User: The target is ribonuclease Z from Flavobacteriia: MIIEKTDIATVIRNEKLSILDFFSNFSKNYAKFKNENLILDFSKSKGVDKENILLFLPIVKQHKNNGRSIVIILNEIEADNFPDEIIVVPTLVEGIDIIEMENIERDLGF

The starting nanobody is: DVQLQESGGGLVQAGGSLRLSCAASGSLDDMFIKGWWRQAPGKEREFVARILSTGKTKLADSVKGRFTISIDSAENTLALQMNRLKPEDTAVYYCFAQNFGEYWGQGTQVTVSS

Modelled complex:
């Protein structure tokens, strides 16, 4: 896992792991990230399918309950195949835009 | 903390069957990954079978067609049905579960005689 912290979010990239191995490592380290906005970047990952991404649903729900954003970057999978809680966008720029919008919404009390 | 306890191990002749059971102190349905690993003497612990929170299962190639993994949600137990056992299946079998932590049982010995 490659970790890059920005002003808006912590970006966690997967290049070499299977999605299951990434998920296992991320889950075990989740306490470190629970209070941050997160971008999970799978744009360079191979063999990503819907069932792999659905593994994240329990963590996504918990992260939203913590009052923080989590967005997944996938450039080859249709987003309407996922539950509404899982936000999937094709690019990092769109992921940052989503998080900025959600920050504004939280600051206004929505 | 989740505590895991295996049972059902023992001595069996080649071609026989055993059913391993793993009781958990916390809800297995809340675990992201549940499964069985095994360790033979002088070898590293190796994957045998797992179930994901999505319900998807996987078995190691060496046990496909012979072993079956299942969860009994009412009893909160993880099971491994082992059929057509071979001497190379001899190992300590460990129950494993993962949420934000990792949990291992103490292991149960399975010995397959020829």
């Amino acid at each position: 896992m490659i970790i890059e912290k920005t002003d808006i979010a912590t970006v966690i990239r997967n290049e070499k792991l299977s999605i299951l191995d990434f998920f296992s490592n991320f889950s075990k380290n989740y306490a470190k990230f629970k209070n941050e906005n997160l971008i999970l970047d799978f744009s360079k990952s191979k063999g990503v399918d819907k069932e792999n991404i659905l593994l994240f649903l329990p963590i996504v729900k918990q992260h939203k309950n913590n009052g923080r954003s989590i967005v997944i970057i996938l450039n080859e999978i249709e987003a309407d195949n996922f539950p509404d809680e899982i936000i999937v966008v094709p690019t990092l720029v769109e992921g940052i835009d989503i998080i900025e919008m959600e920050n504004i919404e939280r600051d206004l009390g929505f | 903390d989740v505590q895991l306890q295996e049972s059902g191990g023992g001595l069996v002749q080649a071609g026989g069957s055993l059913r391993l059971s793993c009781a958990a102190s916390g809800s297995l349905d809340d675990m992201f990954i549940k499964g069985w690993w095994r360790q033979a003497p002088g070898k590293e612990r190796e994957f045998v079978a797992r179930i994901l929170s999505t319900g998807k299962t996987k078995l190691a190639d060496s046990v496909k067609g012979r072993f079956t993994i299942s969860i009994d949600s009412a009893e909160n137990t993880l099971a491994l049905q082992m059929n057509r056992l071979k001497p190379e299946d001899t190992a300590v079998y460990y129950c494993f579960a993962q949420n934000f932590g990792e949990y291992w049982g103490q292991g149960t010995q399975v010995t397959v005689s020829s």

What is the site like?

Model: It is a helical surface where the target's hydrophobic L20, F23, Y30, L54, L55, P58 and I59 mix with polar S24, S27 and Q62 and charged K28 and E51. The starting nanobody has no reliable placement on it, so its contacts are unknown. All structures and binding effects here come from computation, not experiment. Numbering is sequential along each chain, not an antibody scheme.

User: Is T54->I/F100->W, in the binder's CDR2 and CDR3, something I'd regret ordering?

Model: Probably; predicted binding gets worse. Both side chains grow, but without a dependable pose neither can be blamed.

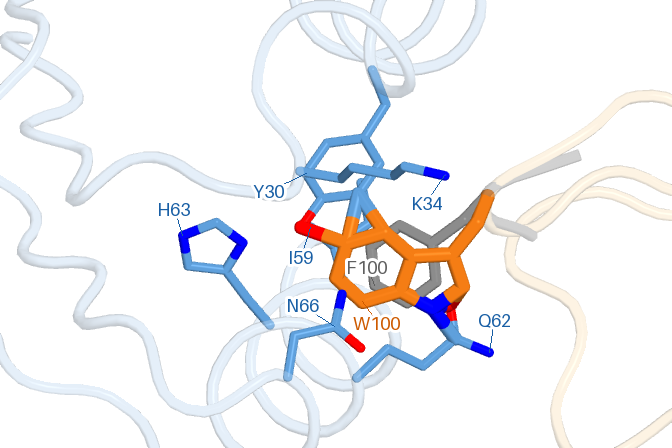
F100->W near target Y30, I59 and Q62, with the old binder overlaid on the new pose, the old side chain gray, the new one orange and target residues blue. Here and below, any dashes link polar atoms that lie close in one sampled model; the text follows the consensus of the predictions, so the two can differ.

User: Consider S53->D in CDR2. Does it raise, lower or preserve binding?

Model: It lowers predicted binding. The loop gains a negative charge, but no trustworthy contacts explain the loss.

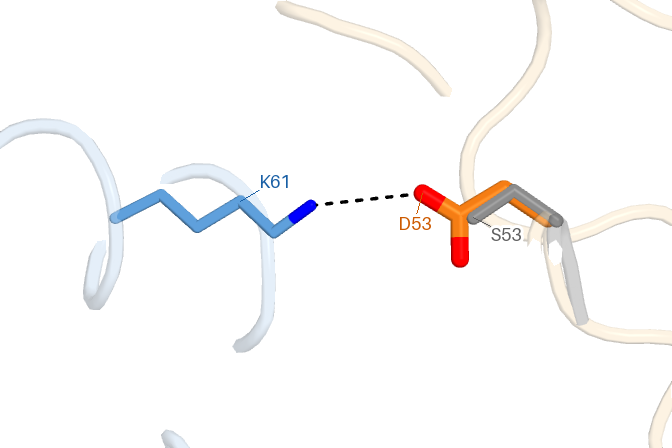
S53->D near target K61, with the old binder overlaid on the new pose.

User: Would M31->F, in CDR1, bind less well than the current lead?

Model: Yes, it is expected to. A rigid ring replaces a flexible chain, and the placement stays uncertain.

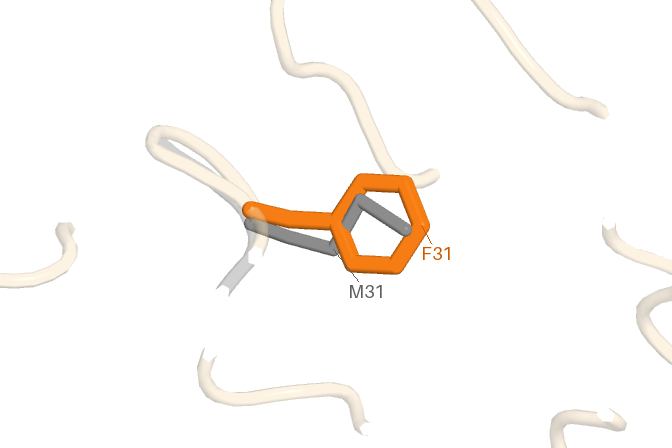
M31->F, with the old binder overlaid on the new pose and no target residue close enough to draw.

User: Does F32->L/E102->Y, in CDR1 and CDR3, gain or lose affinity?

Model: It loses modelled affinity. One swap removes a ring and the other a charge, and their effects can't be separated.

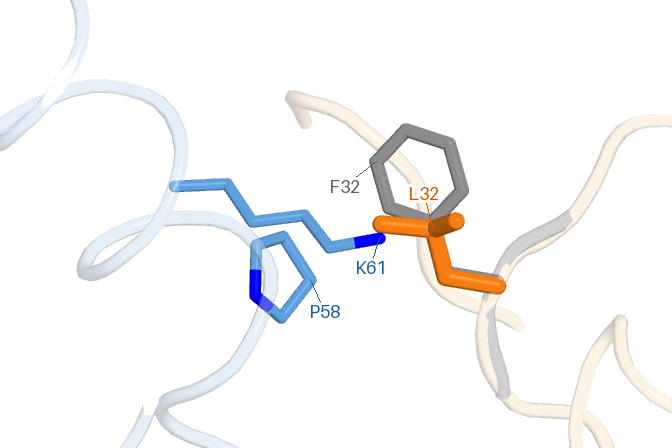
F32->L near target P58 and K61, with the old binder overlaid on the new pose.

User: Does T54->N/K56->R in CDR2 cost us anything?

Model: Yes, computed binding falls. Position 54 stays polar and 56 positive, and no clear pose emerges to explain it.

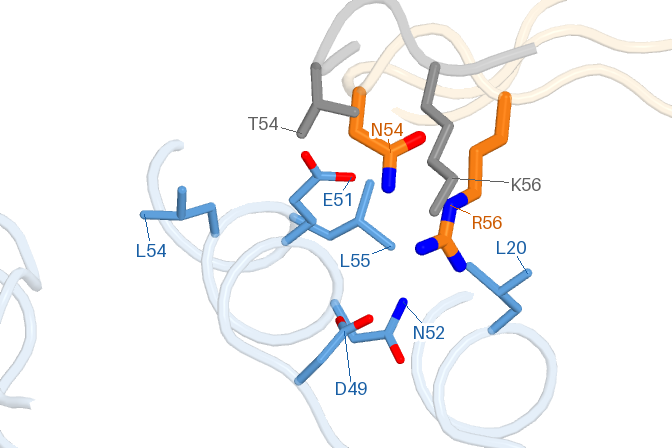
T54->N/K56->R near target E51, L54 and L55.

User: Does L52->F/F100->H, in CDR2 and CDR3, reduce affinity?

Model: Yes, in the prediction, for no identifiable structural reason. The starting nanobody remains the current lead.

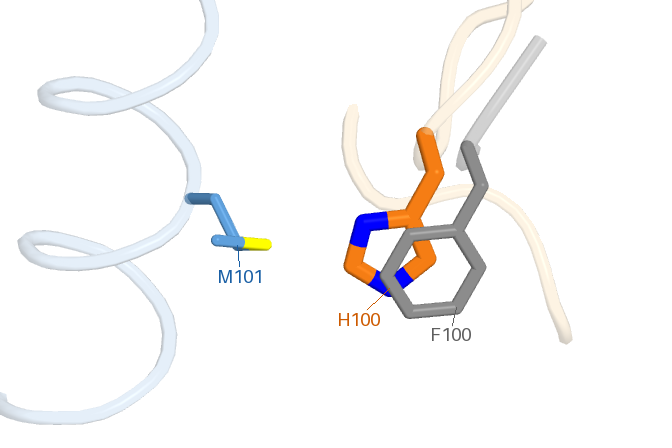
F100->H near target M101, with the old binder overlaid on the new pose.

User: Would I regret ordering K56->I in CDR2?

Model: No, predicted binding improves, and this design becomes the current lead. The nanobody now takes a defined position, with I56 against target E51. Lysine might seem the natural partner for glutamate, but isoleucine may sit better along the carbon part of that side chain.

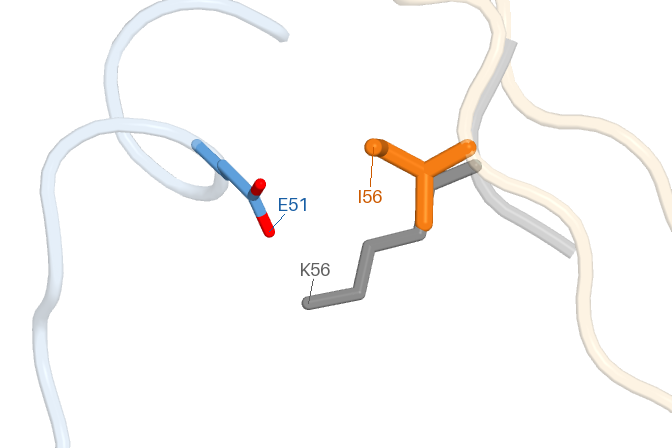
K56->I beside target E51.

User: In this lead, binder E102 forms a salt bridge with target K28. What does E102->Q do to binding?

Model: It lowers predicted binding sharply, and the pose becomes unreliable. Glutamine keeps the size but drops the charge, which suggests the ion pair matters.

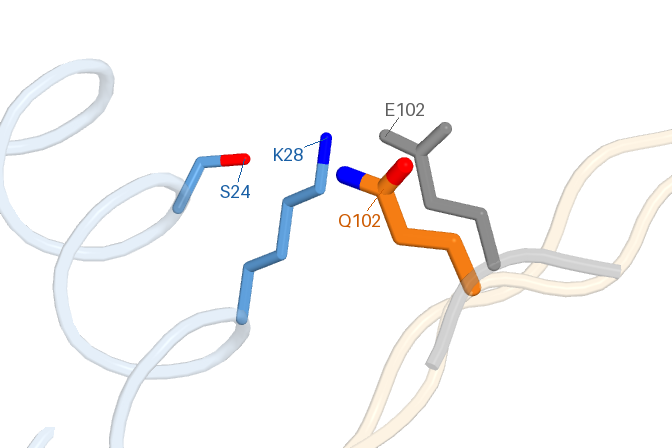
E102->Q near target S24 and K28.

User: Binder F32 nestles among target F23, S27, P58 and I59. Would F32->L bind less well?

Model: Yes, far less well in the model, with no settled placement. Leucine is hydrophobic too, but probably can't cover this patch as a broad ring does.

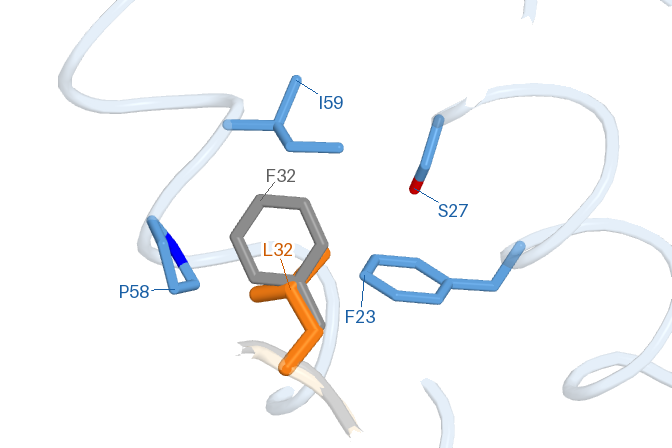
F32->L overlaid on the earlier pose, among target F23, S27, P58 and I59.

User: F32->V/N99->Y changes that same ring and a CDR3 asparagine that grazes target S27. Is affinity gained or lost?

Model: Much of the predicted affinity is lost, along with the defined pose. Shrinking F32 could be enough, given the leucine result, so the tyrosine's effect is unknown.

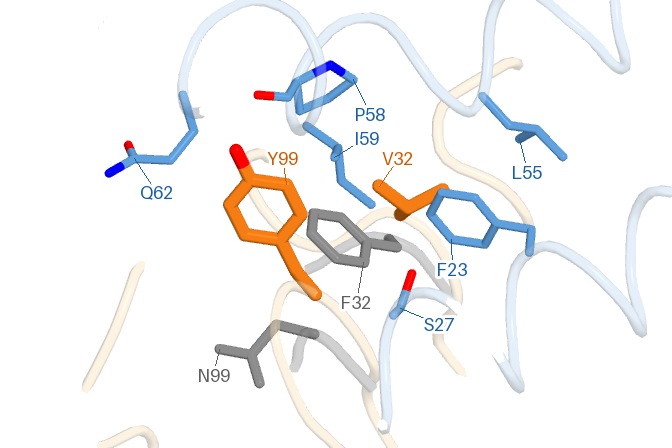
F32->V/N99->Y near target F23, S27, P58 and I59.

User: Binder T54 meets target L54 and L55, while F100 lies against target S27, Y30, I59 and Q62. Does T54->Y/F100->I cost us anything?

Model: Yes, a great deal of computed binding, and the new contacts are uncertain. Crowding at 54 and losing the ring at 100 are both plausible causes.

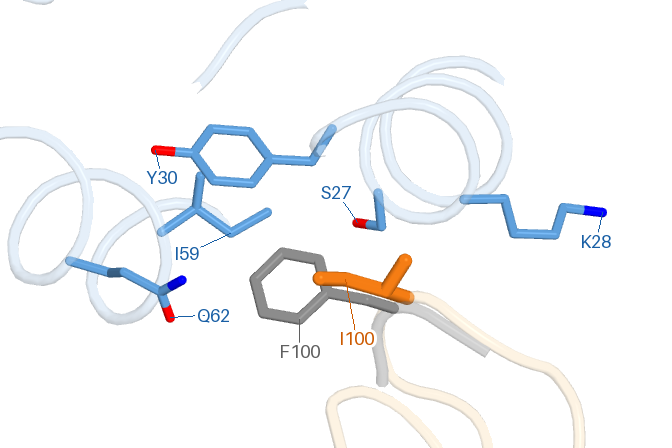
F100->I overlaid on the earlier pose, near target S27, Y30, I59 and Q62.

User: Does T54->Y alone, beside those two leucines, reduce affinity?

Model: Yes, predicted affinity drops, though less steeply. The pose is again doubtful; tyrosine may be too bulky here. The milder loss suggests F100->I adds harm of its own in the pair.

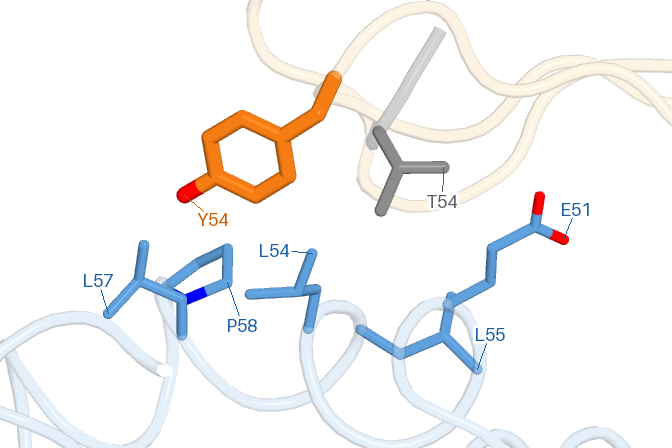
T54->Y near target E51, L54, L55 and P58.

User: Would I regret F100->Q, which replaces the ring beside target Y30 and I59?

Model: Probably; modelled binding is much worse, and no firm placement remains. A flexible amide is likely a poor substitute for an aromatic face against those side chains.

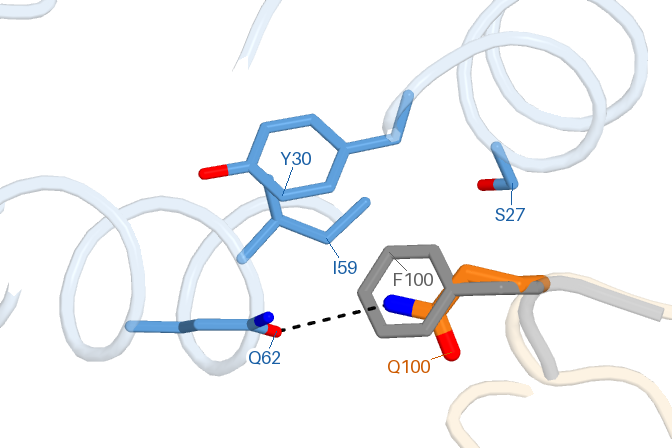
F100->Q near target S27, Y30, I59 and Q62.

User: Binder S53 only brushes target L55 and P58. Does S53->L raise, lower or preserve binding?

Model: It lowers expected binding and leaves the pose unresolved. Hydrophobic neighbours don't guarantee a fit, and leucine's shape may not suit the space.

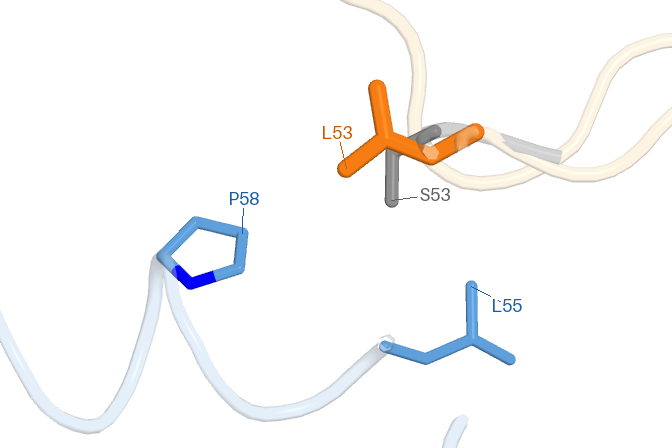
S53->L near target L55 and P58.

User: Binder Q98, in CDR3, hydrogen-bonds to the side chain and backbone of target S24. Would S53->I/Q98->F, which also replaces that lightly engaged serine, bind less well?

Model: Yes, it is predicted to bind far less well, with no dependable contacts. Phenylalanine can't make those hydrogen bonds and may crowd the helix, but neither swap is isolated.

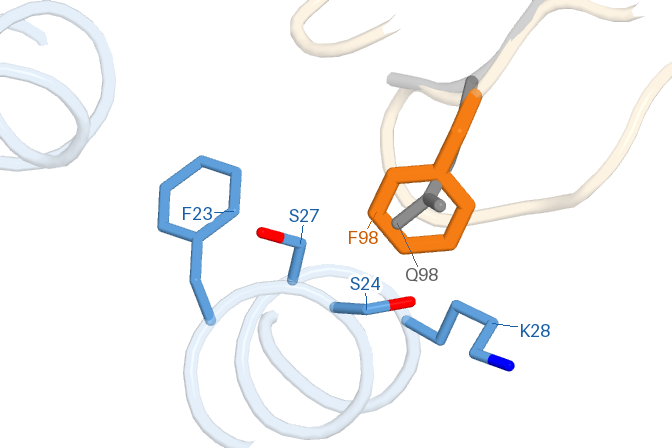
Q98->F overlaid on the earlier pose, near target F23, S24, S27 and K28.

User: Does E102->I, replacing the partner of target K28, gain or lose affinity?

Model: It loses heavily in the prediction, and the placement becomes uncertain. Polar and hydrophobic replacements both fare badly, strengthening the case for a negative charge here.

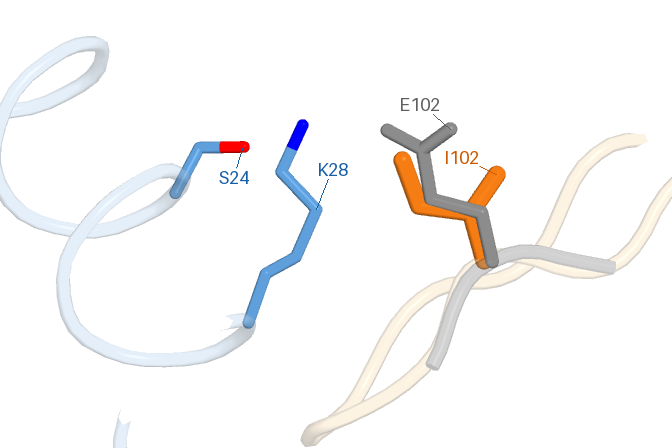
E102->I overlaid on the earlier pose, near target S24 and K28.

User: Binder K58, in CDR2, has no consistent target contact, and Q98 has its hydrogen bonds to target S24. Does K58->E/Q98->L cost us anything?

Model: No, predicted binding improves greatly, and both swaps join K56->I in the current lead. L98 rests against target S24 and K28, while E58 skims target L20. Leucine may offset the lost hydrogen bonds by fitting along the lysine's carbon chain, where phenylalanine may be too large. The charge reversal at 58 could also contribute, so credit belongs to the pair.

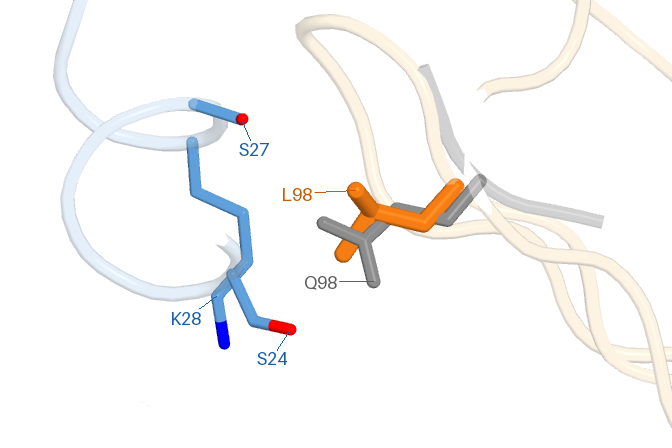
Q98->L near target S24, S27 and K28.

User: Now binder S53 just reaches target L55, and F100 contacts target Y30, I59 and Q62. Does S53->I/F100->Y reduce affinity?

Model: No, it raises computed affinity, making this the current lead. I53 leans on target P58, and Y100 keeps target Y30 and I59 but no longer engages Q62. Tyrosine preserves the six-membered ring, and isoleucine, branching nearer the backbone, may fit where leucine doesn't. Either swap could drive the gain.

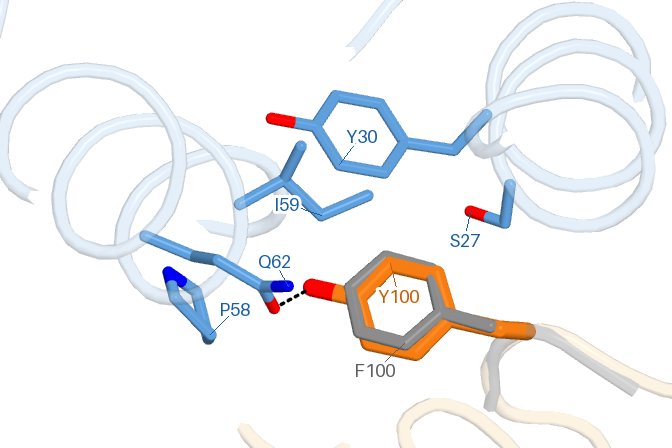
F100->Y near target Y30, I59 and Q62.

User: Binder I33, in CDR1, touches target L20. Is I33->Y something I'd regret ordering?

Model: Probably; predicted binding gets much worse. Y33 hydrogen-bonds to the backbone of target L20 and contacts target L20, F23, S24 and L55, yet binder I53 loses target P58. The larger ring may wedge the surfaces apart, so added local contacts needn't make a better interface.

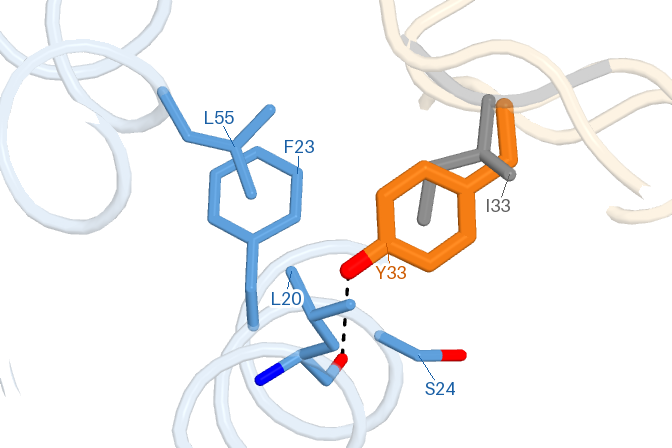
I33->Y near target L20, F23, S24 and L55.

User: Which design comes out best overall?

Model: The one carrying S53->I/K56->I/K58->E/Q98->L/F100->Y. It has a confidently modelled interface and is predicted to bind far better than the start.

Its sequence is: DVQLQESGGGLVQAGGSLRLSCAASGSLDDMFIKGWWRQAPGKEREFVARILITGITELADSVKGRFTISIDSAENTLALQMNRLKPEDTAVYYCFALNYGEYWGQGTQVTVSS

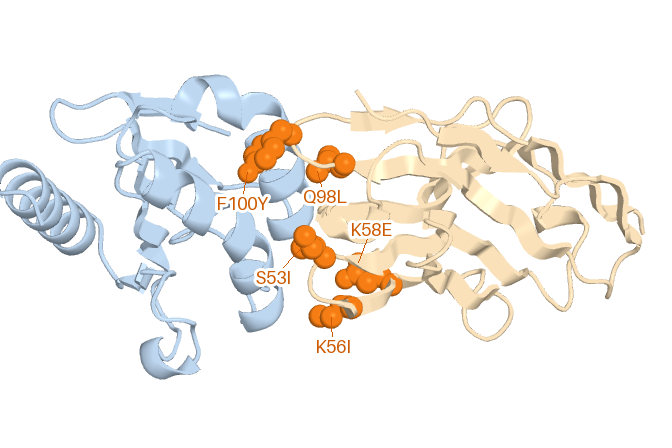
The whole final complex, with the target pale blue, the binder pale orange and side chains that differ from the start as orange spheres.

User: What does this target want from a binder?

Model: The predictions favor two aromatic rings and a salt bridge: binder F32 on target F23, S27, P58 and I59, binder Y100 or F100 against target Y30 and I59, and binder E102 paired with target K28.

Around these, they favor mostly compact, branched side chains. Binder I33, along with R50, covers target L20; T54 meets target L54 and L55; and I56 lies on target E51. Binder L98, against target S24 and K28, is supported only together with E58, and I53, on target P58, only together with Y100.

They argue against removing the ring at binder position 32 or 100, neutralizing 102, putting leucine or aspartate at 53, or introducing a bulky tyrosine at 33 or 54.